# Substitutions in a minibinder against hedgehog galectin

The starting design was a 79-residue minibinder that rested its β-strands against a galectin from the European hedgehog, *Erinaceus europaeus*. All structures and binding outcomes described here are computer predictions, not measurements.

Target sequence: MAQTSSSVHVPYVIPLPNGIDLGGVVKIRGTVPQFSDRFIVDLMCSMGQDPDIALHFNPRFDQNKVVFNIRKNGSWGTEEFGQGFPFRHGQAFEIMIIADQQGFKVVIGDQKYHHFRYRIPLSEVSRLGVSGNVMLESVNIF

Starting binder: MKLDPKKLTYKRTPKGVLRLFYRKDGKRLLVGLARPNPDGTTTEMRFFDDEEKGPGVKEAIVNLPATEENLLAYVRQFE

Predicted starting complex, target first:
């Protein structure tokens, strides 16, 4: 009997043709490789080479911090930082990003981690991306 | 804390996912979700806690359809 983990190629980008509605959930399962420096989850507003990003979620092992930001018209906004660092090398994780009324509620495992207030309207989100040094198992949107 | 039935609203997505919102302090919060599984007989139920130190997100697979009654019954286990 062969039992293999499915993995999704990174970088992974999918369109969200109906965007994300209030109460929508993006669930990401993956594993942090042993020597990962950083990985990224972006909720993008479409457009070519340098899209606006409504949520940039960036765990940085090399800085021991999790960065949240937007990108708009080619420029980064002011960074926000999550409290603590809830990722470990070699560890499987589950991230949920929930579109709340006032912002994105980020849940890691089963615990609320950070609330990122909207700076770009939720209605502009049209793509999801996962990139950087991460092994991606699945992305589910519901 | 008991969920006031007058503050509940339900929305179903085109793919059949049922979302339960609760109005608290002028805000609508997602408190529950029922997603029918492809097998046609089971449903993935979720409870979403909005408390910093509450029970957290809970989930179960149940042999019940994704109806408003069933989702509310699941969520009320965590009241």

Binder R19, F21 and L30 gathered around target G23, while binder L33, R35 and R46 lay against target F142. Binder F48 met target I98, and the backbone of binder V57 was hydrogen-bonded to that of target D110. Each design below was compared with the baseline, meaning the best design up to that point. Substitutions always refer to the binder.

## P55L

P55, in a binder loop, only grazed target Q111. The P55L variant was predicted to be strongly affinity-lowering. No reliable binding pose emerged. Proline restricts the backbone, so its value may have lain in shaping the loop.

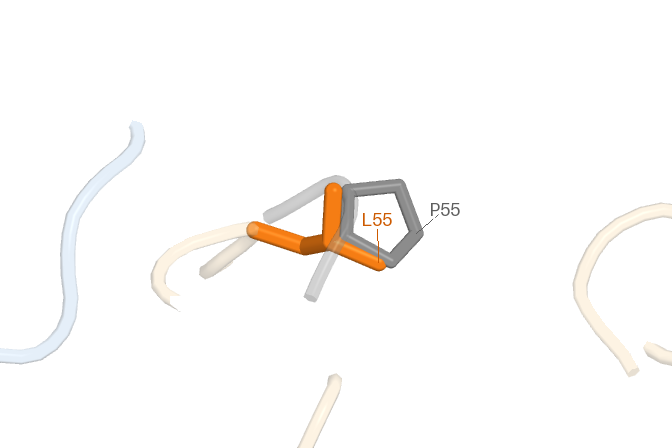
P55L is shown with no target residue near enough to draw; in these close-ups, old side chains are gray, new ones orange and target residues blue. Only one of the repeated predictions is pictured each time, with dashes for its possible hydrogen bonds; the description keeps to bonds found in a majority of the models.

## V17I, F21Y and R28Q

V17 brushed target F142, F21 rested on target L22 and G23, and R28 touched L22 while its backbone bonded to target Q101. The modelled interface was likely about as good as the baseline's, so the baseline stayed.

The binder sat differently, however. I17 lightly touched target D21, Y21 skimmed L22 and Q101, and Q28 made no lasting contact. The tie therefore said little about how these residues would suit the original pose.

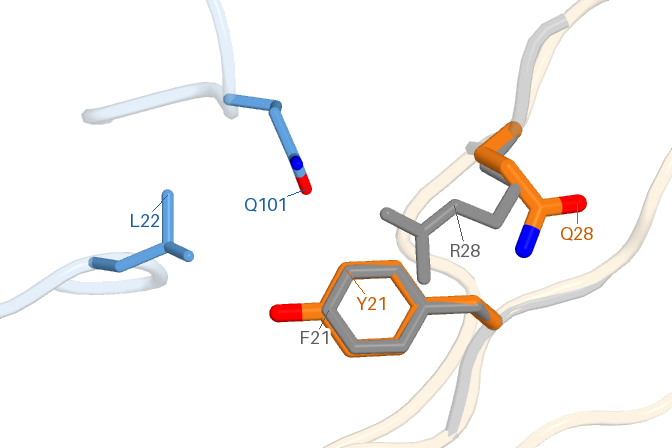
F21Y and R28Q are shown with target L22 and Q101, the old binder laid onto the new pose.

## R19E, L30F and F48T

R19 and L30 both lay against target G23, with R19 also hydrogen-bonding to the backbone of target F142. F48 covered target I98. Carrying these substitutions, the binder was predicted to bind far worse than the baseline, and its placement became uncertain. Charge reversal, crowding at G23 and lost hydrophobic contact were all plausible causes.

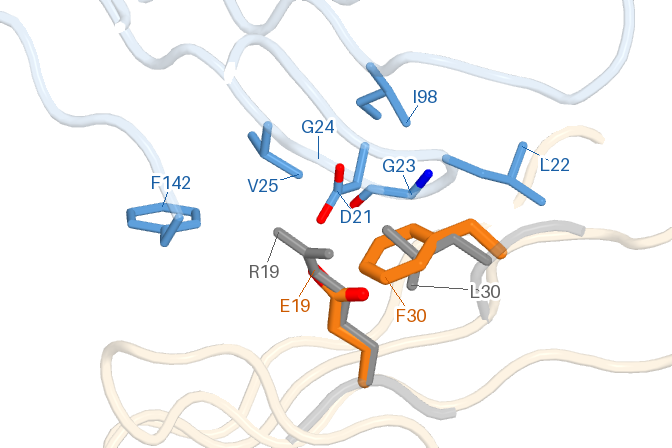
L30F and R19E are overlaid on the earlier pose near target G23, V25 and F142.

## F21Y, R46L and V57F

F21 touched target L22 and G23. R46 lay on target F142, near the like-charged target K27, and V57 contacted target V107 and D110. With all three replaced, predicted binding fell sharply and no dependable pose remained. Any relief of charge repulsion at position 46 was apparently outweighed, perhaps by the bulk of F57.

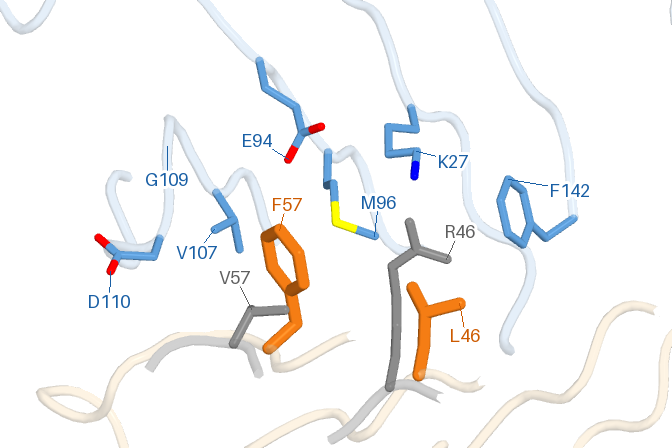
V57F and R46L are shown with target K27, M96, V107, D110 and F142.

## L33K

L33, on the binder's third strand, leaned against target F142. If tested, L33K would be expected to come out behind the baseline. The variant could not be placed with confidence. Its long, charged side chain may have been unwelcome at a patch already served by binder R35 and R46.

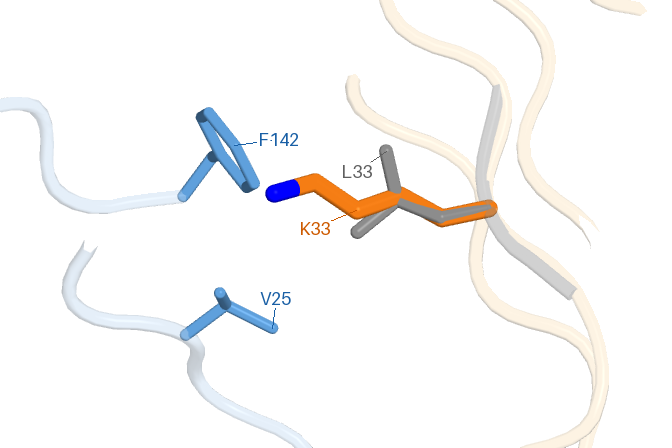
L33K is overlaid on the earlier pose beside target V25 and F142.

## E52D and T67N

Neither E52 nor T67, both in binder loops, had a stable contact with the target. The double variant was predicted to be affinity-preserving and was not carried forward. D52 formed a salt bridge with target K112, while N67 still made no steady contact. Exposed salt bridges often add little, because water already solvates both charges well.

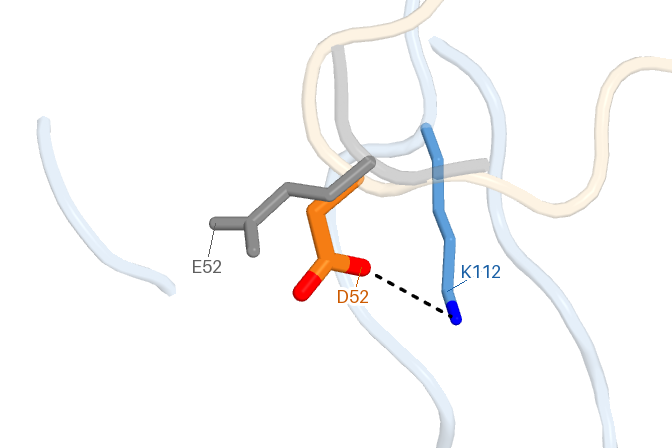
E52D is shown with target K112.

## L30H and V57H

L30 sat against target G23, and V57 against target V107 and D110. The resulting interface was predicted to be much poorer than the baseline's, with no convincing pose. Both substitutions replaced an aliphatic group with a polar ring, which may have been hard to bury, though their effects could not be separated.

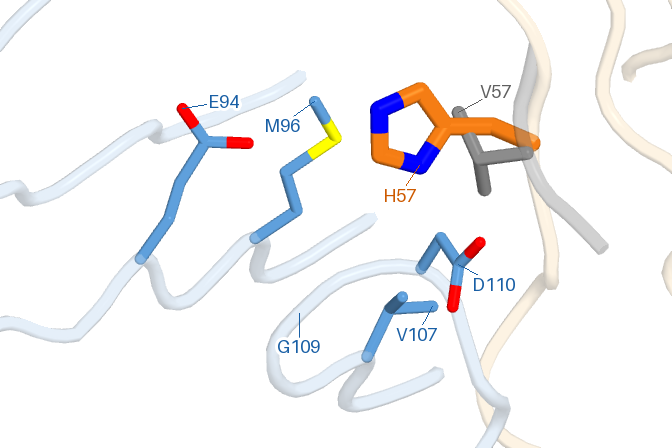
V57H is overlaid on the earlier pose among target E94, M96, V107 and D110.

## K27R, R28E and G56A

Binder K27 contacted target Q102, R28 touched target L22 and bonded through its backbone to Q101, and G56 just reached target D110 and Q111. Carrying the three substitutions, the binder was predicted to bind better, and it became the baseline.

R27 kept the Q102 contact, and E28 kept the backbone bond but left L22. A56 nestled against target V107, Q111 and K112, taking over the backbone hydrogen bond to D110 from binder V57. Binder D50 also lost an unfavorable approach to target D100. Alanine plausibly filled a gap and stiffened the loop, but its contribution was not isolated.

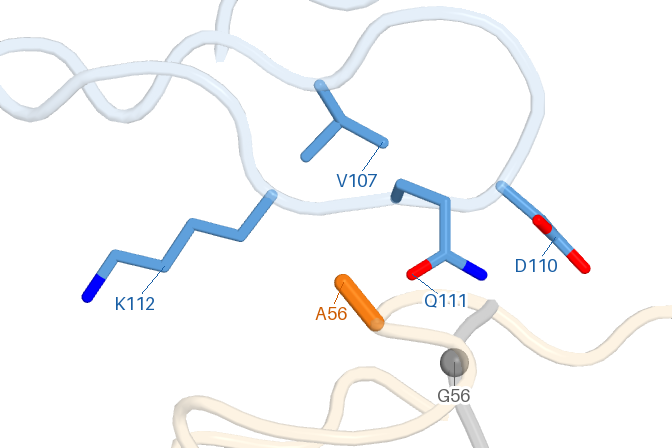
G56A is shown with target V107, D110, Q111 and K112.

## F48H

F48, on the binder's fourth strand, lay against target I98. With histidine in its place, computed binding dropped steeply and the pose became unreliable. Histidine is also a flat ring, but smaller and more polar, so this single substitution suggested that the patch required a hydrophobic partner.

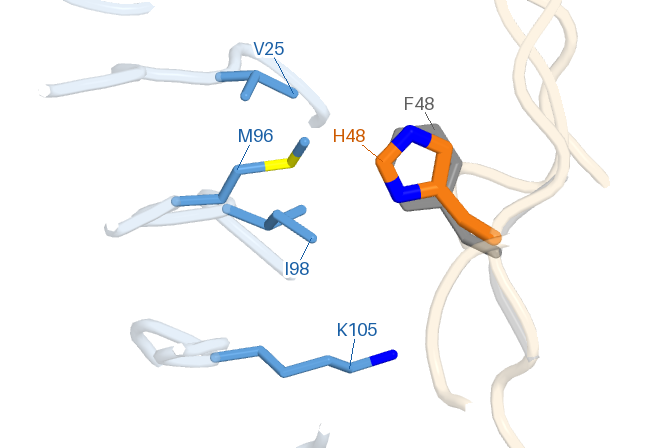
F48H is shown with target V25, M96, I98 and K105.

## R19K, L30Q and R46K

R19 and L30 flanked target G23, R19 bonded to the backbone of target F142, and R46 now touched target M96 as well as F142. In a test, this design would be expected to trail far behind the baseline. It had no well-defined pose. Lysine retains arginine's charge but lacks its flat, multiply hydrogen-bonding end group, and glutamine added polarity at a packing position. Any of these differences could have mattered.

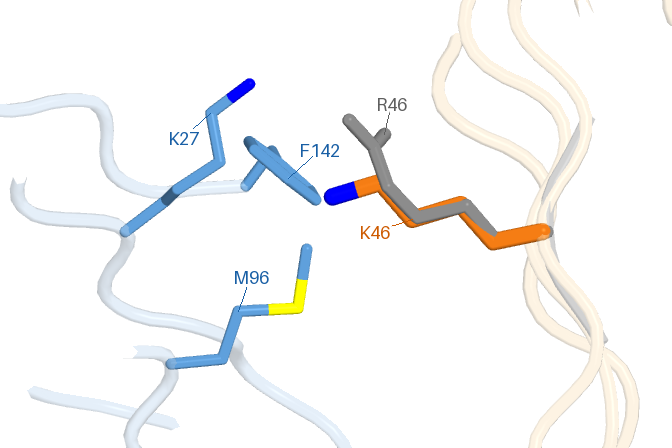
R46K is overlaid on the earlier pose near target K27, M96 and F142.

## R19K, F21L and G26L

R19 and F21 shared the surface around target G23, while G26, in a binder loop, brushed target Q101. This variant was classed by prediction as severely affinity-lowering, and no trustworthy pose was found. Besides altering two contacts, it removed a glycine that may have helped the chain turn.

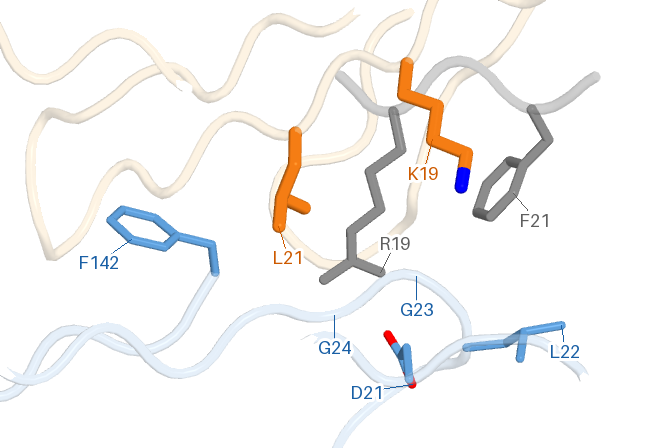
R19K and F21L are shown with target L22, G23 and F142.

## E28R and K58R

E28 bonded through its backbone to target Q101, and K58, on the binder's fifth strand, had no persistent target contact. The modelled interface was likely better than the baseline's, and both substitutions were kept, returning position 28 to its starting residue. R28 made the same backbone bond and R58 gained no steady partner, so the contacts did not explain the improvement.

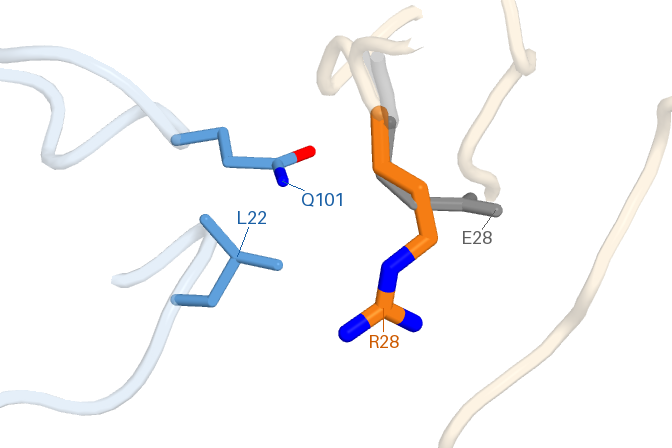
E28R is shown with target L22 and Q101.

## F21L

F21, on the binder's second strand, covered target L22 and G23. Carrying F21L, the binder was predicted to bind worse than the baseline.

The pose shifted, bringing L21 against target Q101. Binder R19 and L30 gained contact with L22, and L30 made a backbone bond to target D100, but R19 lost its packing on G23 and its hydrogen bonds to G23 and F142. Glycine leaves the backbone exposed, and a flat ring probably covered that surface better than branched leucine.

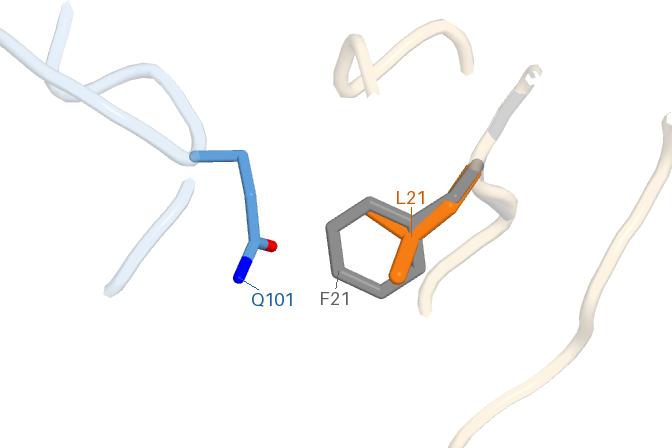
F21L is shown with target Q101, the old binder laid onto the new pose.

## F21H, R28H and F48H

F21 rested on target L22 and G23, the R28 backbone bonded to target Q101, and F48 met target I98. With three histidines in place, predicted binding fell a long way, leaving the pose unresolved. F48H alone had done similar damage, so little could be inferred about the other two.

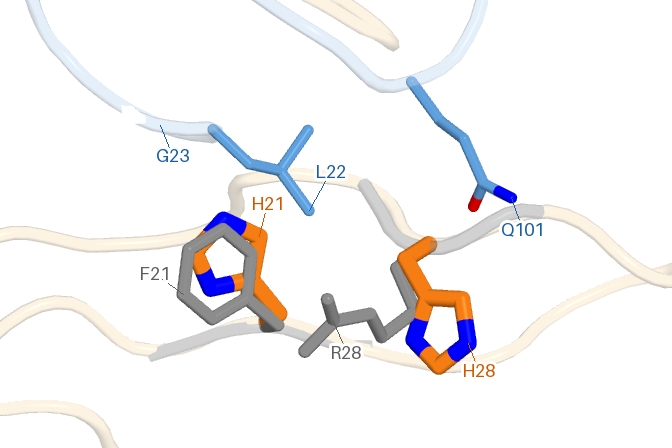
R28H and F21H are overlaid on the earlier pose near target L22, G23 and Q101.

## K15R and F21Y

K15, in a binder loop, made no regular target contact, whereas F21 lay on target L22 and G23. If tested, the pair should finish well behind the baseline, according to the prediction. No credible pose was obtained. Tyrosine's hydroxyl may not have fitted the original arrangement, consistent with the altered pose in the earlier tie, but K15R could not be excluded as a cause.

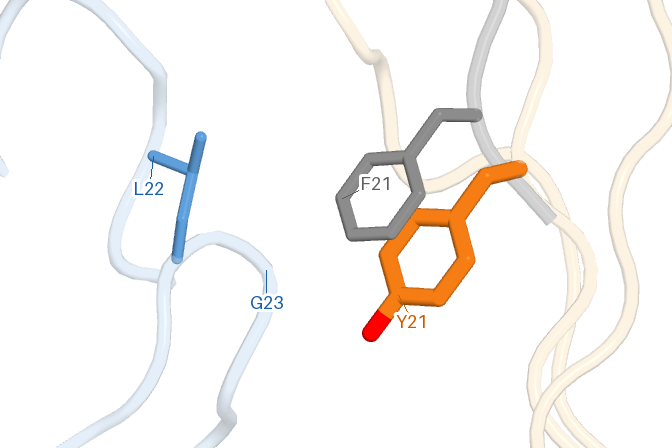
F21Y is shown with target L22 and G23.

## R19K, L33R and R46K

R19 hydrogen-bonded to the backbones of target G23 and F142, L33 touched F142, and R46 touched both F142 and target M96. The variant was computed to be strongly affinity-lowering and could not be positioned reliably. L33R echoed the positive charge of L33K, and R19K may have weakened the backbone bonds, but neither was isolated here.

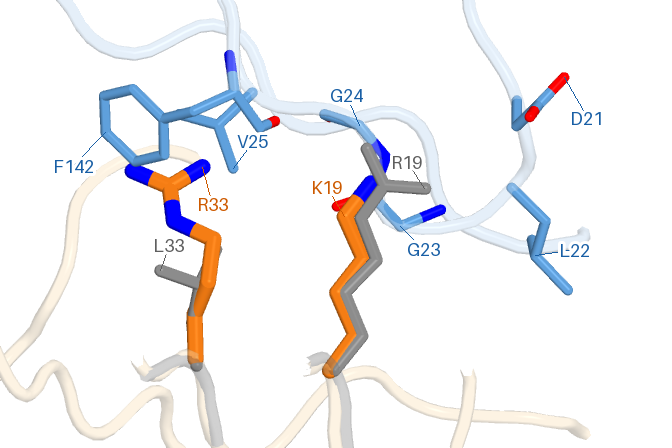
R19K and L33R are overlaid on the earlier pose near target G23, V25 and F142.

## L33N

L33 still lay against target F142. The interface with L33N was predicted to be far better than the baseline's, and this design became the new baseline.

N33 retained the F142 contact, while binder R46 lost its contact with target M96. These changes did not account for so large a gain. Together with the lysine and arginine variants, the result suggested that a compact, neutral side chain suited the position and that it need not be hydrophobic.

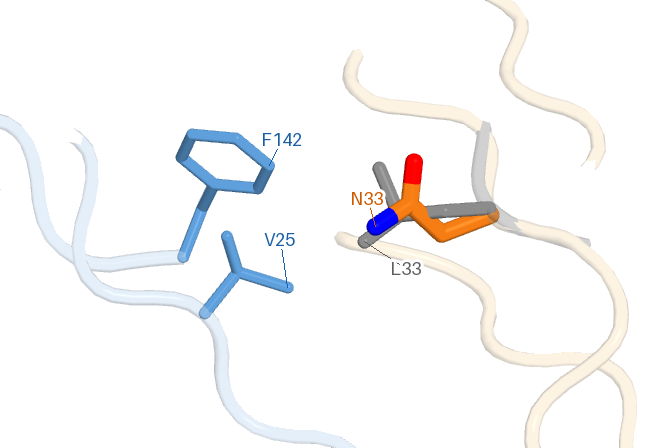
L33N is shown with target V25 and F142.

## V17W, F21N and V57M

V17 grazed target F142, F21 covered target L22 and G23, and V57 sat against target M96 and V107. Carrying these substitutions, the binder was expected to bind much worse than the baseline, and it had no secure pose. Loss of the ring at position 21 may have contributed, as may the larger side chains at 17 and 57.

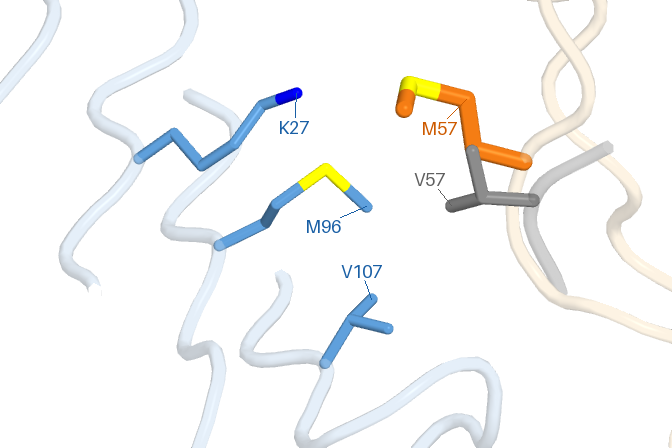
V57M is shown with target K27, M96 and V107.

## The final design

The best design overall carried K27R, L33N, G56A and K58R. It had a confidently modelled interface and was predicted to bind far better than the starting design.

Final binder: MKLDPKKLTYKRTPKGVLRLFYRKDGRRLLVGNARPNPDGTTTEMRFFDDEEKGPAVREAIVNLPATEENLLAYVRQFE

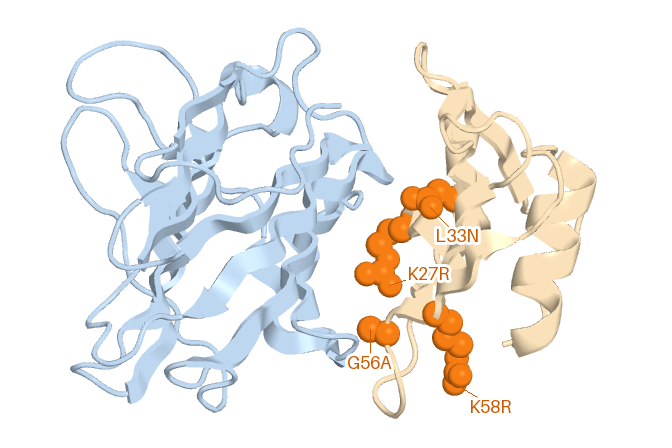
The final complex is shown with the target in pale blue, the binder in pale orange and the side chains that differ from the start as orange spheres.

## What this target wants from a binder

The predictions favored phenylalanine at two binder positions: 21, over target L22 and G23, and 48, over target V25 and I98. Around G23 they also favored R19, bonding to the target backbone, and hydrophobic L30, although those two were only ever changed alongside other residues.

At target F142, the preferred arrangement was compact, neutral N33 together with R35 and R46. Near target V107 and D110, it was the binder segment P55, A56 and V57, which supplied close packing and a backbone hydrogen bond. The evidence for A56, R46 and V57 came from combined substitutions, and R35 was never varied.

The predictions argued against positive charge at position 33, leucine at 21 or 55, and histidine at 48. Less directly, they discouraged lysine at 19 or 46, polar residues at 30 and larger residues at 57.